This exercise concerns the Blue (type 1) copper domain-containing protein from Gemmatimonadota bacterium, and an antibody Fv to bind it, with each chain numbered sequentially.

Target sequence: MRARLMIVPLAAAILACGGSSDSTAPGTGSTGGTGGTGGTTPVATTSVEMLNTSFTPRAIRVAPGATVTWTNSDGIAHNVTFAAAANVPASANFAAGSVALQMPAAAGTYAYSCTLHPGMSGTVTVQ

Starting binder, VH and VL: VH: EVQLQESGPSLVKPSQTLSLTCSVTGDSVASGIWSWIRKFPGNKLEYMGYINRGGNTHYHPSLKSRISITRDTSKNQHYLQLSSVTTEDTATYYCANANLEYWGEGTLVTVSA VL: DIVLTQSPATLSVTPGDSVSLSCRASQSISNVLHWYQQKSHESPRLLIKYASESLSGIPSRFSGSGSGTDFTLSINSVETEDFGMYFCQQGLILPATFGGGTKLEIK

Every structure here is a computer model and every outcome a computed score of its interface; nothing was measured, so real binding remains unknown.

## Variant 1: VH position 58

Q: The starting design is the first parent sequence. In it, VH H58, in CDR-H2, makes no steady contact with the target. The substitution is H58→R, which brings a longer, positively charged side chain. What happens to the predicted interface?

A: The variant outperforms the parent sequence in silico and becomes the new parent. VH R58 now hydrogen-bonds to target N52, while the modelled pose shifts somewhat. A plausible reason is reach: arginine is long and polar enough to engage an asparagine that the histidine left alone.

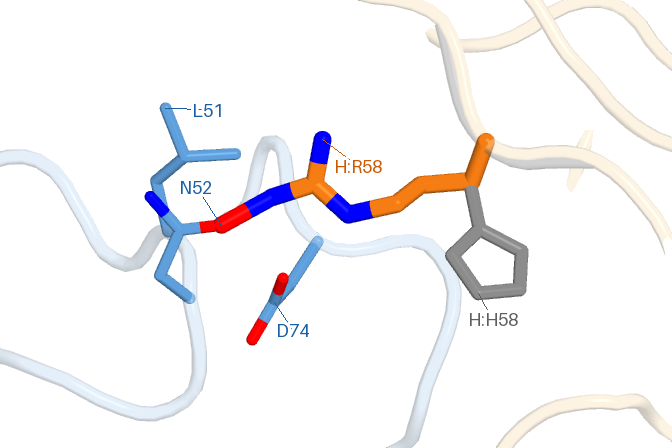
VH H58→R beside target residues L51, N52 and D74, with the old side chain in gray, the new one in orange and the target's residues in blue. In every panel, a dashed line is a polar contact in that particular model; only those that persist from model to model count as bonds in the text.

## Variant 2: VH position 54 and VL position 30

Q: Two substitutions arrive together. VH G54→L is in CDR-H2, where the glycine has no steady target contact. VL S30→I is in CDR-L1, where the serine only grazes target L116. Does adding two greasy side chains pay?

A: In silico, this variant outperforms its parent and is carried forward. VH L54 packs against target E49, and VL I30 packs against L116. One contact disappears: VL N31 no longer hydrogen-bonds to target N93. Added nonpolar surface probably helps, but the pair alone can't show which substitution matters more.

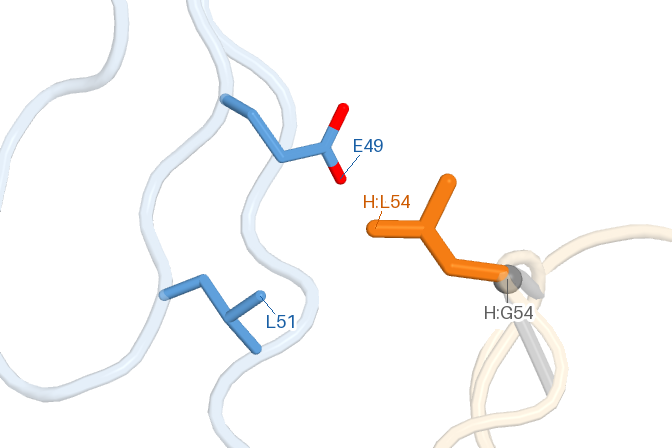
VH G54→L with target residues E49 and L51.

## Variant 3: VL position 50

Q: VL Y50, in CDR-L2, packs on target A77 and N93. Y50→D swaps a large aromatic ring for a small, negatively charged side chain. Would you make the trade?

A: The variant underperforms in silico, so the parent sequence stays. D50 has only a slight contact with N93 and none listed with A77. VL N31 regains its hydrogen bond to N93, yet that doesn't make up the difference. The likely cost is the lost aromatic surface.

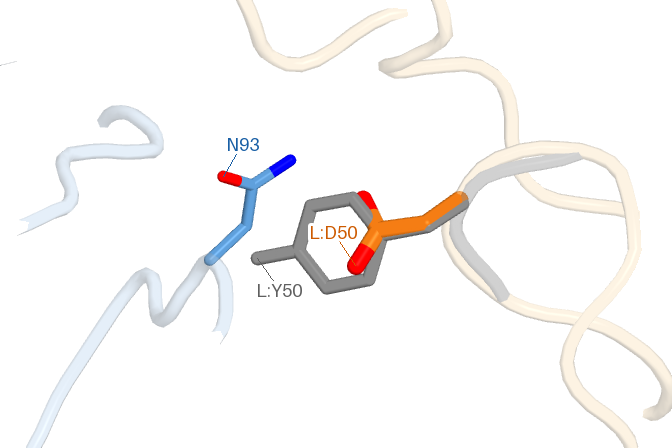
VL Y50→D near target residue N93.

## Variant 4: VL position 30

Q: Now VL I30, which packs on target L116, goes back to serine: I30→S. The rest of the parent sequence, including VH L54, is kept. How much does the isoleucine contribute?

A: Little that the prediction can detect: the variant performs on par with the parent, which is retained. S30 merely grazes L116, but VL N31 recovers its hydrogen bond to target N93, which may offset the lost packing. This also clarifies variant 2. With serine restored the score holds, so most of that earlier gain appears to come from VH G54→L.

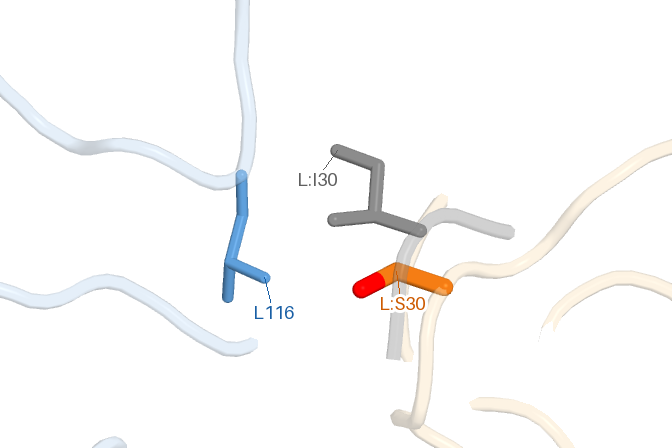
VL I30→S beside target residue L116.

## Variant 5: VH position 50 and VL position 31

Q: VH Y50, in CDR-H2, hydrogen-bonds to the backbone of target D74 and packs on D74 and G75. VL N31, in CDR-L1, lightly touches target N93. The substitutions are VH Y50→H and VL N31→L. Is so well connected a tyrosine essential?

A: Apparently not, since the variant matches the parent sequence in silico, though it doesn't replace it. H50 keeps only faint contact with D74 and G75, and L31 still just touches N93. The pose shifts, and the listed contacts don't explain why the score holds up.

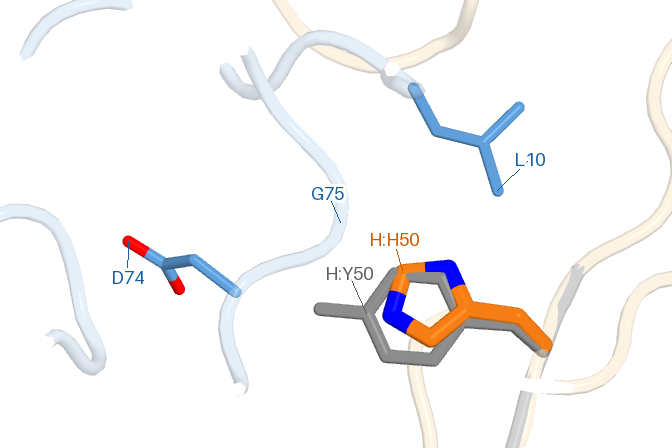
VH Y50→H with target residues L10, D74 and G75.

## Variant 6: VH position 52

Q: VH N52, in CDR-H2, hydrogen-bonds to the backbone of target S73 and packs on that residue. N52→F offers a bulky aromatic ring instead. Can size replace polarity here?

A: The variant underperforms by a wide margin in silico, and the parent is kept. The model can't settle on a dependable placement for F52, so no new contacts can be read with trust. Phenylalanine's side chain can't hydrogen-bond, and it is much larger than asparagine; either could be the problem.

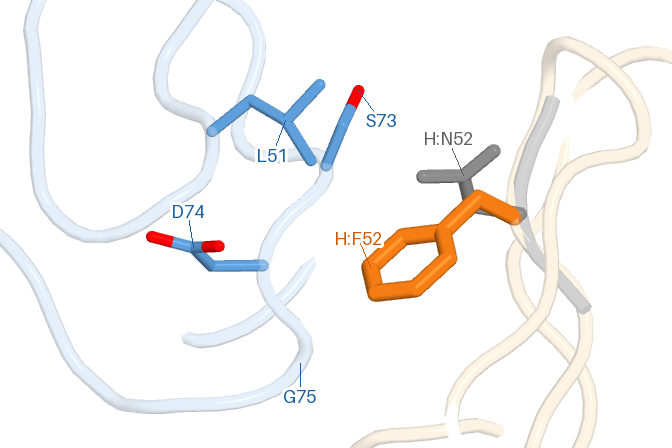
VH N52→F around target residues L51, S73, D74 and G75.

## Variant 7: VH position 50 and VL position 31

Q: Here VH Y50, with its hydrogen bond and packing at target D74 and its packing on G75, becomes lysine, Y50→K. VL N31, lightly touching target N93, becomes glutamine, N31→Q. Should a positive charge near an aspartate help?

A: Far from it: in silico the variant falls well short of the parent sequence, which remains in place. Yet K50 keeps the hydrogen bond to D74's backbone and still packs on D74, Q31 grazes N93 and L116, and VH I33 gains packing on G75. The contacts don't account for so large a drop, and the pair doesn't reveal which substitution causes it.

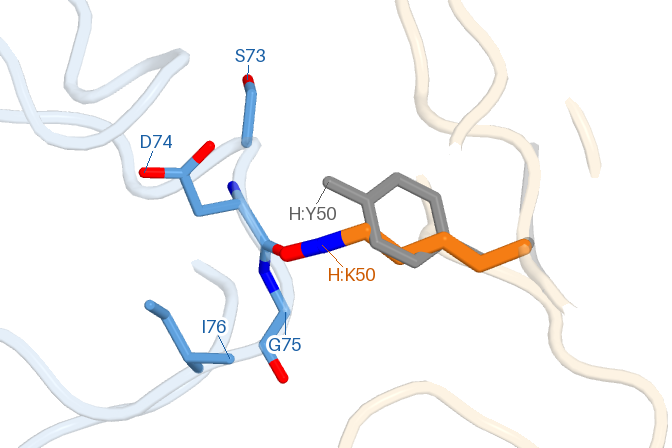
VH Y50→K with target residues S73, D74, G75 and I76.

## Variant 8: VL positions 30 and 93

Q: VL I30, packed on target L116, is trimmed by I30→A. In CDR-L3, VL I93 has only slight contact with target I76, and I93→R gives it a long, charged side chain. Do these changes register?

A: The prediction scores this variant level with the parent sequence, which carries on unchanged. A30 grazes L116, R93 grazes I76, and VL N31 again hydrogen-bonds to target N93 in a shifted pose. That bond may compensate for the smaller side chain at position 30, as it may have with serine.

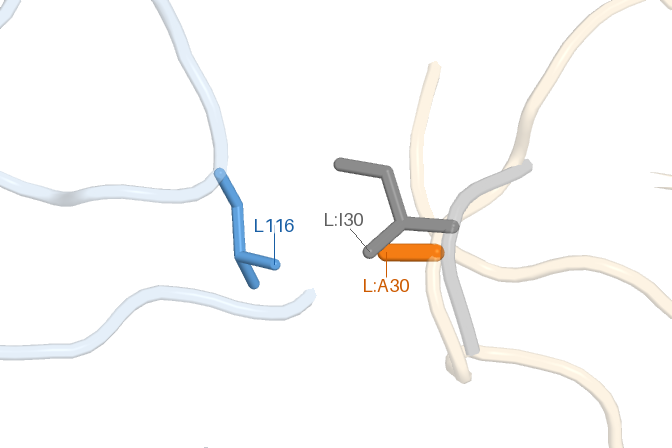
VL I30→A beside target residue L116.

## Variant 9: VH positions 33 and 52

Q: VH I33, in CDR-H1, packs on target S73. VH N52 packs on S73 too and hydrogen-bonds to its backbone. The substitutions are I33→Q and N52→S, both to polar side chains. Is polarity enough?

A: The variant underperforms in silico, leaving the parent as it was. Q33 reaches the backbone of target N72 and packs on A96, while S52 packs on S73 without the former hydrogen bond. VH R53 also trades its salt bridge with target E49 and its packing on T71 for a hydrogen bond to T71. Losing that charge pairing may hurt, but the two substitutions can't be separated.

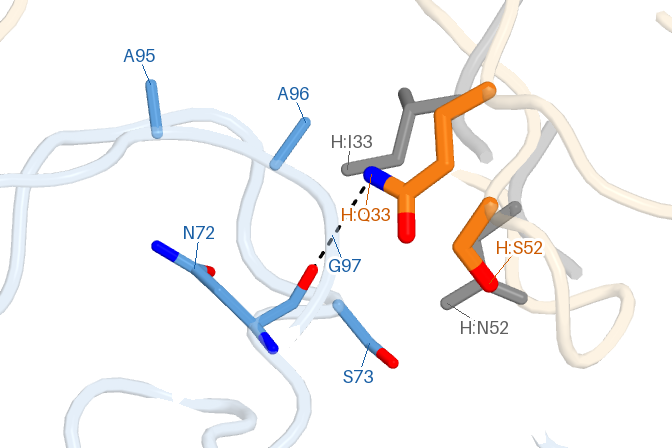
VH I33→Q and N52→S with target residues N72, S73, A95, A96 and G97.

## Variant 10: VH positions 52 and 99

Q: VH N52, bonded to and packed on target S73, is replaced by arginine, N52→R. In CDR-H3, VH N99 barely meets target A96 and becomes serine, N99→S. Could a longer side chain at position 52 find more to hold?

A: It does find more, but the variant underperforms heavily in silico, and the parent sequence stands. R52 packs on L51 and S73. Meanwhile VH Y50 loses its packing on G75, R53 on T71 and L54 on E49, and S99 has no steady target contact. Arginine's bulk may disturb its neighbours, though two substitutions are in play.

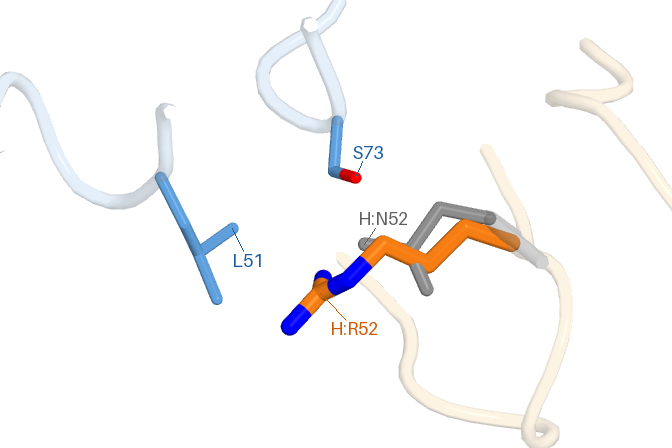
VH N52→R with target residues L51 and S73.

## Variant 11: VH position 52 and VL position 94

Q: Again VH N52, with its hydrogen bond and packing at target S73, is changed by N52→R. The partner is now in CDR-L3: VL L94, which packs on target I76, becomes phenylalanine, L94→F. Does a different partner alter the result?

A: No: the computed score is again far below that of the parent, which is kept. R52 forms a salt bridge with target E49 and packs on L51 and S73, but the same packing by VH Y50, R53 and L54 vanishes. F94 only skims I76. A new salt bridge evidently doesn't guarantee a better prediction when neighbouring contacts are lost.

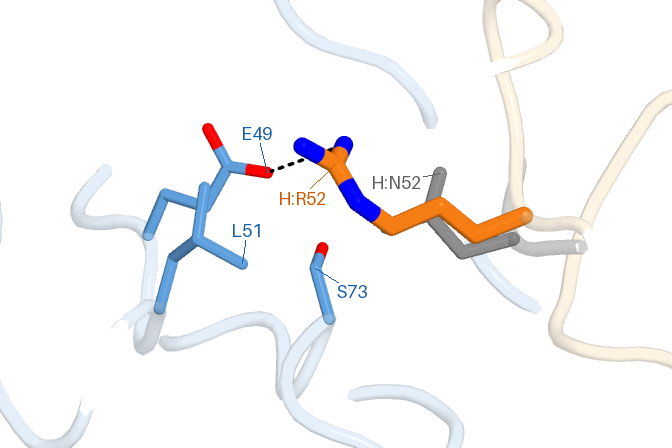
VH N52→R with target residues E49, L51 and S73.

## Variant 12: VL position 30

Q: VL I30 packs on target L116. I30→V keeps the side chain nonpolar and branched but makes it slightly smaller. Is the difference noticeable?

A: Parent and variant are about equal in silico, so the parent sequence stays. V30 still packs on L116, as one might expect from so similar a side chain.

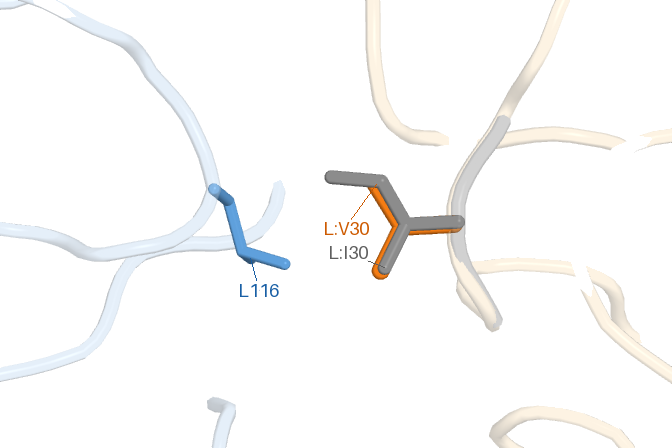
VL I30→V beside target residue L116.

## Variant 13: VH position 52

Q: This time N52→R comes alone, replacing the VH asparagine that hydrogen-bonds to the backbone of target S73 and packs on it. What does arginine do without a second substitution?

A: By itself it underperforms by a wide margin in silico, and the parent remains. R52 packs on L51 and S73, while VH Y50, R53 and L54 lose the same packing as before. Arginine at this position is therefore enough to produce the large drop, probably because its size and charge fit poorly here.

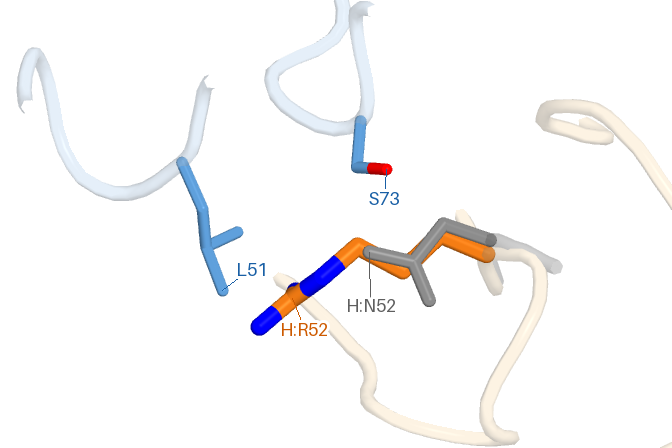
VH N52→R, made alone, with target residues L51 and S73.

## Variant 14: VH position 50

Q: VH Y50 hydrogen-bonds to the backbone of target D74 and packs on D74 and G75. Y50→Q removes the ring but keeps a polar side chain. Which matters more?

A: The variant performs on par with the parent sequence in silico and isn't adopted. Q50 keeps the hydrogen bond to D74's backbone but not the packing, while VH I33 picks up packing on G75. The ring seems dispensable, perhaps because a neutral polar side chain can still serve here.

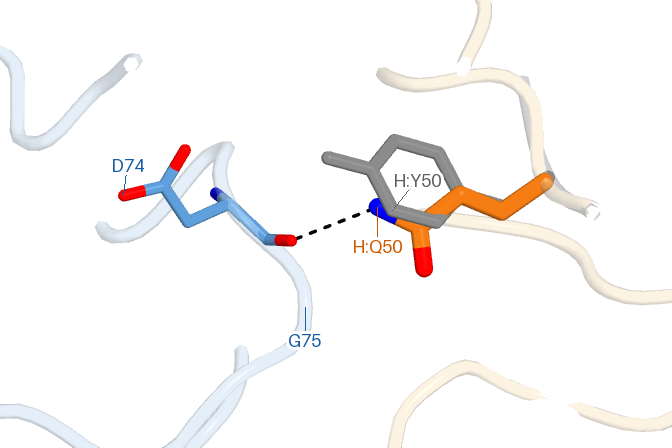
VH Y50→Q with target residues D74 and G75.

## Variant 15: VL position 96

Q: VL A96, in CDR-L3, has no steady target contact. A96→L enlarges a small nonpolar side chain. Is there anything to gain?

A: This variant outperforms in silico and becomes the parent sequence. L96 itself makes only slight contact with target G75 and I76, while VH A98, in CDR-H3, now packs on target A96. More nonpolar surface may help, though such modest contacts explain the gain only in part.

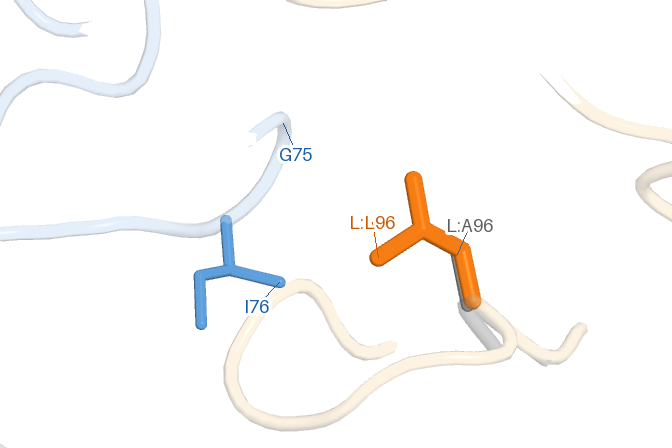
VL A96→L near target residues G75 and I76.

## Variant 16: VH positions 33 and 52

Q: In the updated parent, VH I33 still packs on target S73, and VH N52 still packs there and hydrogen-bonds to its backbone. The substitutions are I33→H and N52→S. Will S73 remain well held?

A: Only in part. The variant underperforms in silico, and the parent is retained. H33 and S52 both pack on S73, but the hydrogen bond from position 52 is gone. Its loss may contribute, although the change at position 33 could matter as well.

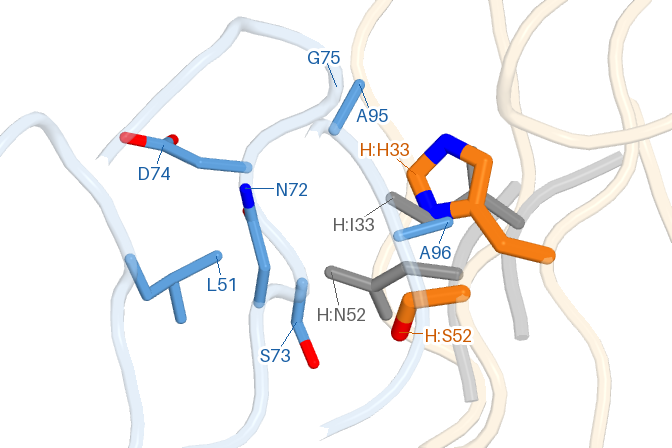
VH I33→H and N52→S with target residues L51, N72, S73, D74, G75, A95 and A96.

## Variant 17: VH position 53

Q: VH R53, in CDR-H2, forms a salt bridge with target E49 and packs on T71. R53→Y gives up the positive charge for an aromatic ring that can still hydrogen-bond. Is that a fair exchange?

A: Not according to the prediction: the variant underperforms, and the parent sequence holds. Y53 hydrogen-bonds to E49 and packs on T71, but VH N52 loses its packing on S73 and L54 its packing on E49. An uncharged tyrosine probably answers the glutamate's negative charge less well.

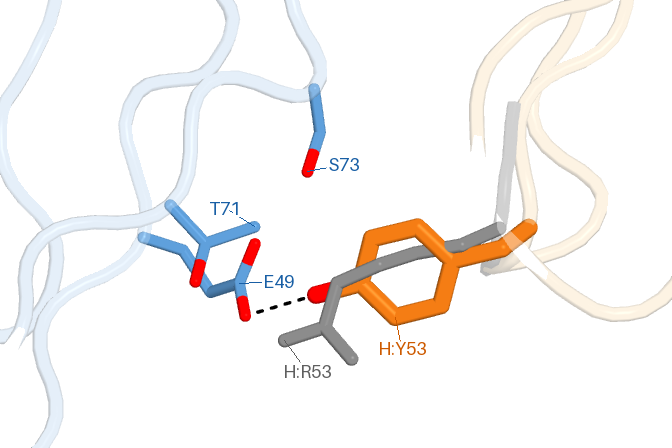
VH R53→Y with target residues E49, T71 and S73.

## The best design

The overall best is the parent sequence left standing after A96→L. It carries VH G54→L and H58→R with VL S30→I and A96→L, and it outperforms the starting design by a wide margin in silico.

Best binder, VH and VL: VH: EVQLQESGPSLVKPSQTLSLTCSVTGDSVASGIWSWIRKFPGNKLEYMGYINRLGNTRYHPSLKSRISITRDTSKNQHYLQLSSVTTEDTATYYCANANLEYWGEGTLVTVSA VL: DIVLTQSPATLSVTPGDSVSLSCRASQSIINVLHWYQQKSHESPRLLIKYASESLSGIPSRFSGSGSGTDFTLSINSVETEDFGMYFCQQGLILPLTFGGGTKLEIK

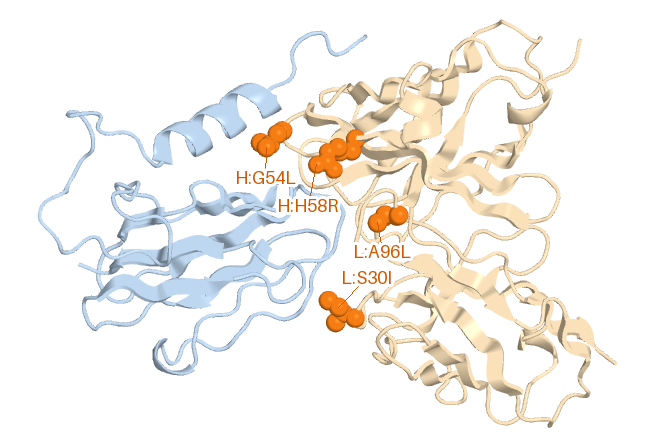
The whole final complex, with the target in pale blue, the binder in pale orange and the side chains that differ from the start as orange spheres.

## What this target wants from a binder

The predictions favor a CDR-H2 that meets the target with a different kind of side chain at each position. VH 52 wants asparagine, small and polar, against target S73. Arginine alone and phenylalanine alone both fall far short, and serine was tried only alongside changes at VH 33, so its own effect is unsettled. VH 53 wants a positive charge facing E49, VH 54 a nonpolar leucine, and VH 58 an arginine that reaches target N52.

VH 50 is more forgiving: glutamine matches tyrosine, and so does histidine paired with a VL 31 change. Lysine, paired with a different VL 31 change, does far worse for reasons that stay open.

On VL, position 50 favors tyrosine's broad ring against A77 and N93 over aspartate. Position 96 favors leucine over alanine. Position 30 tolerates isoleucine, valine or serine, and alanine also holds up in a pair. VL V32, G91 and L92 also contact the target in the model, but no variant tests them.

What to avoid, on these predictions, is bulk or charge at VH 52, loss of the positive charge at VH 53, and a small acidic residue at VL 50. It is also unwise to judge a substitution by its own new contacts alone, because arginine at VH 52 gains some while its neighbours lose theirs.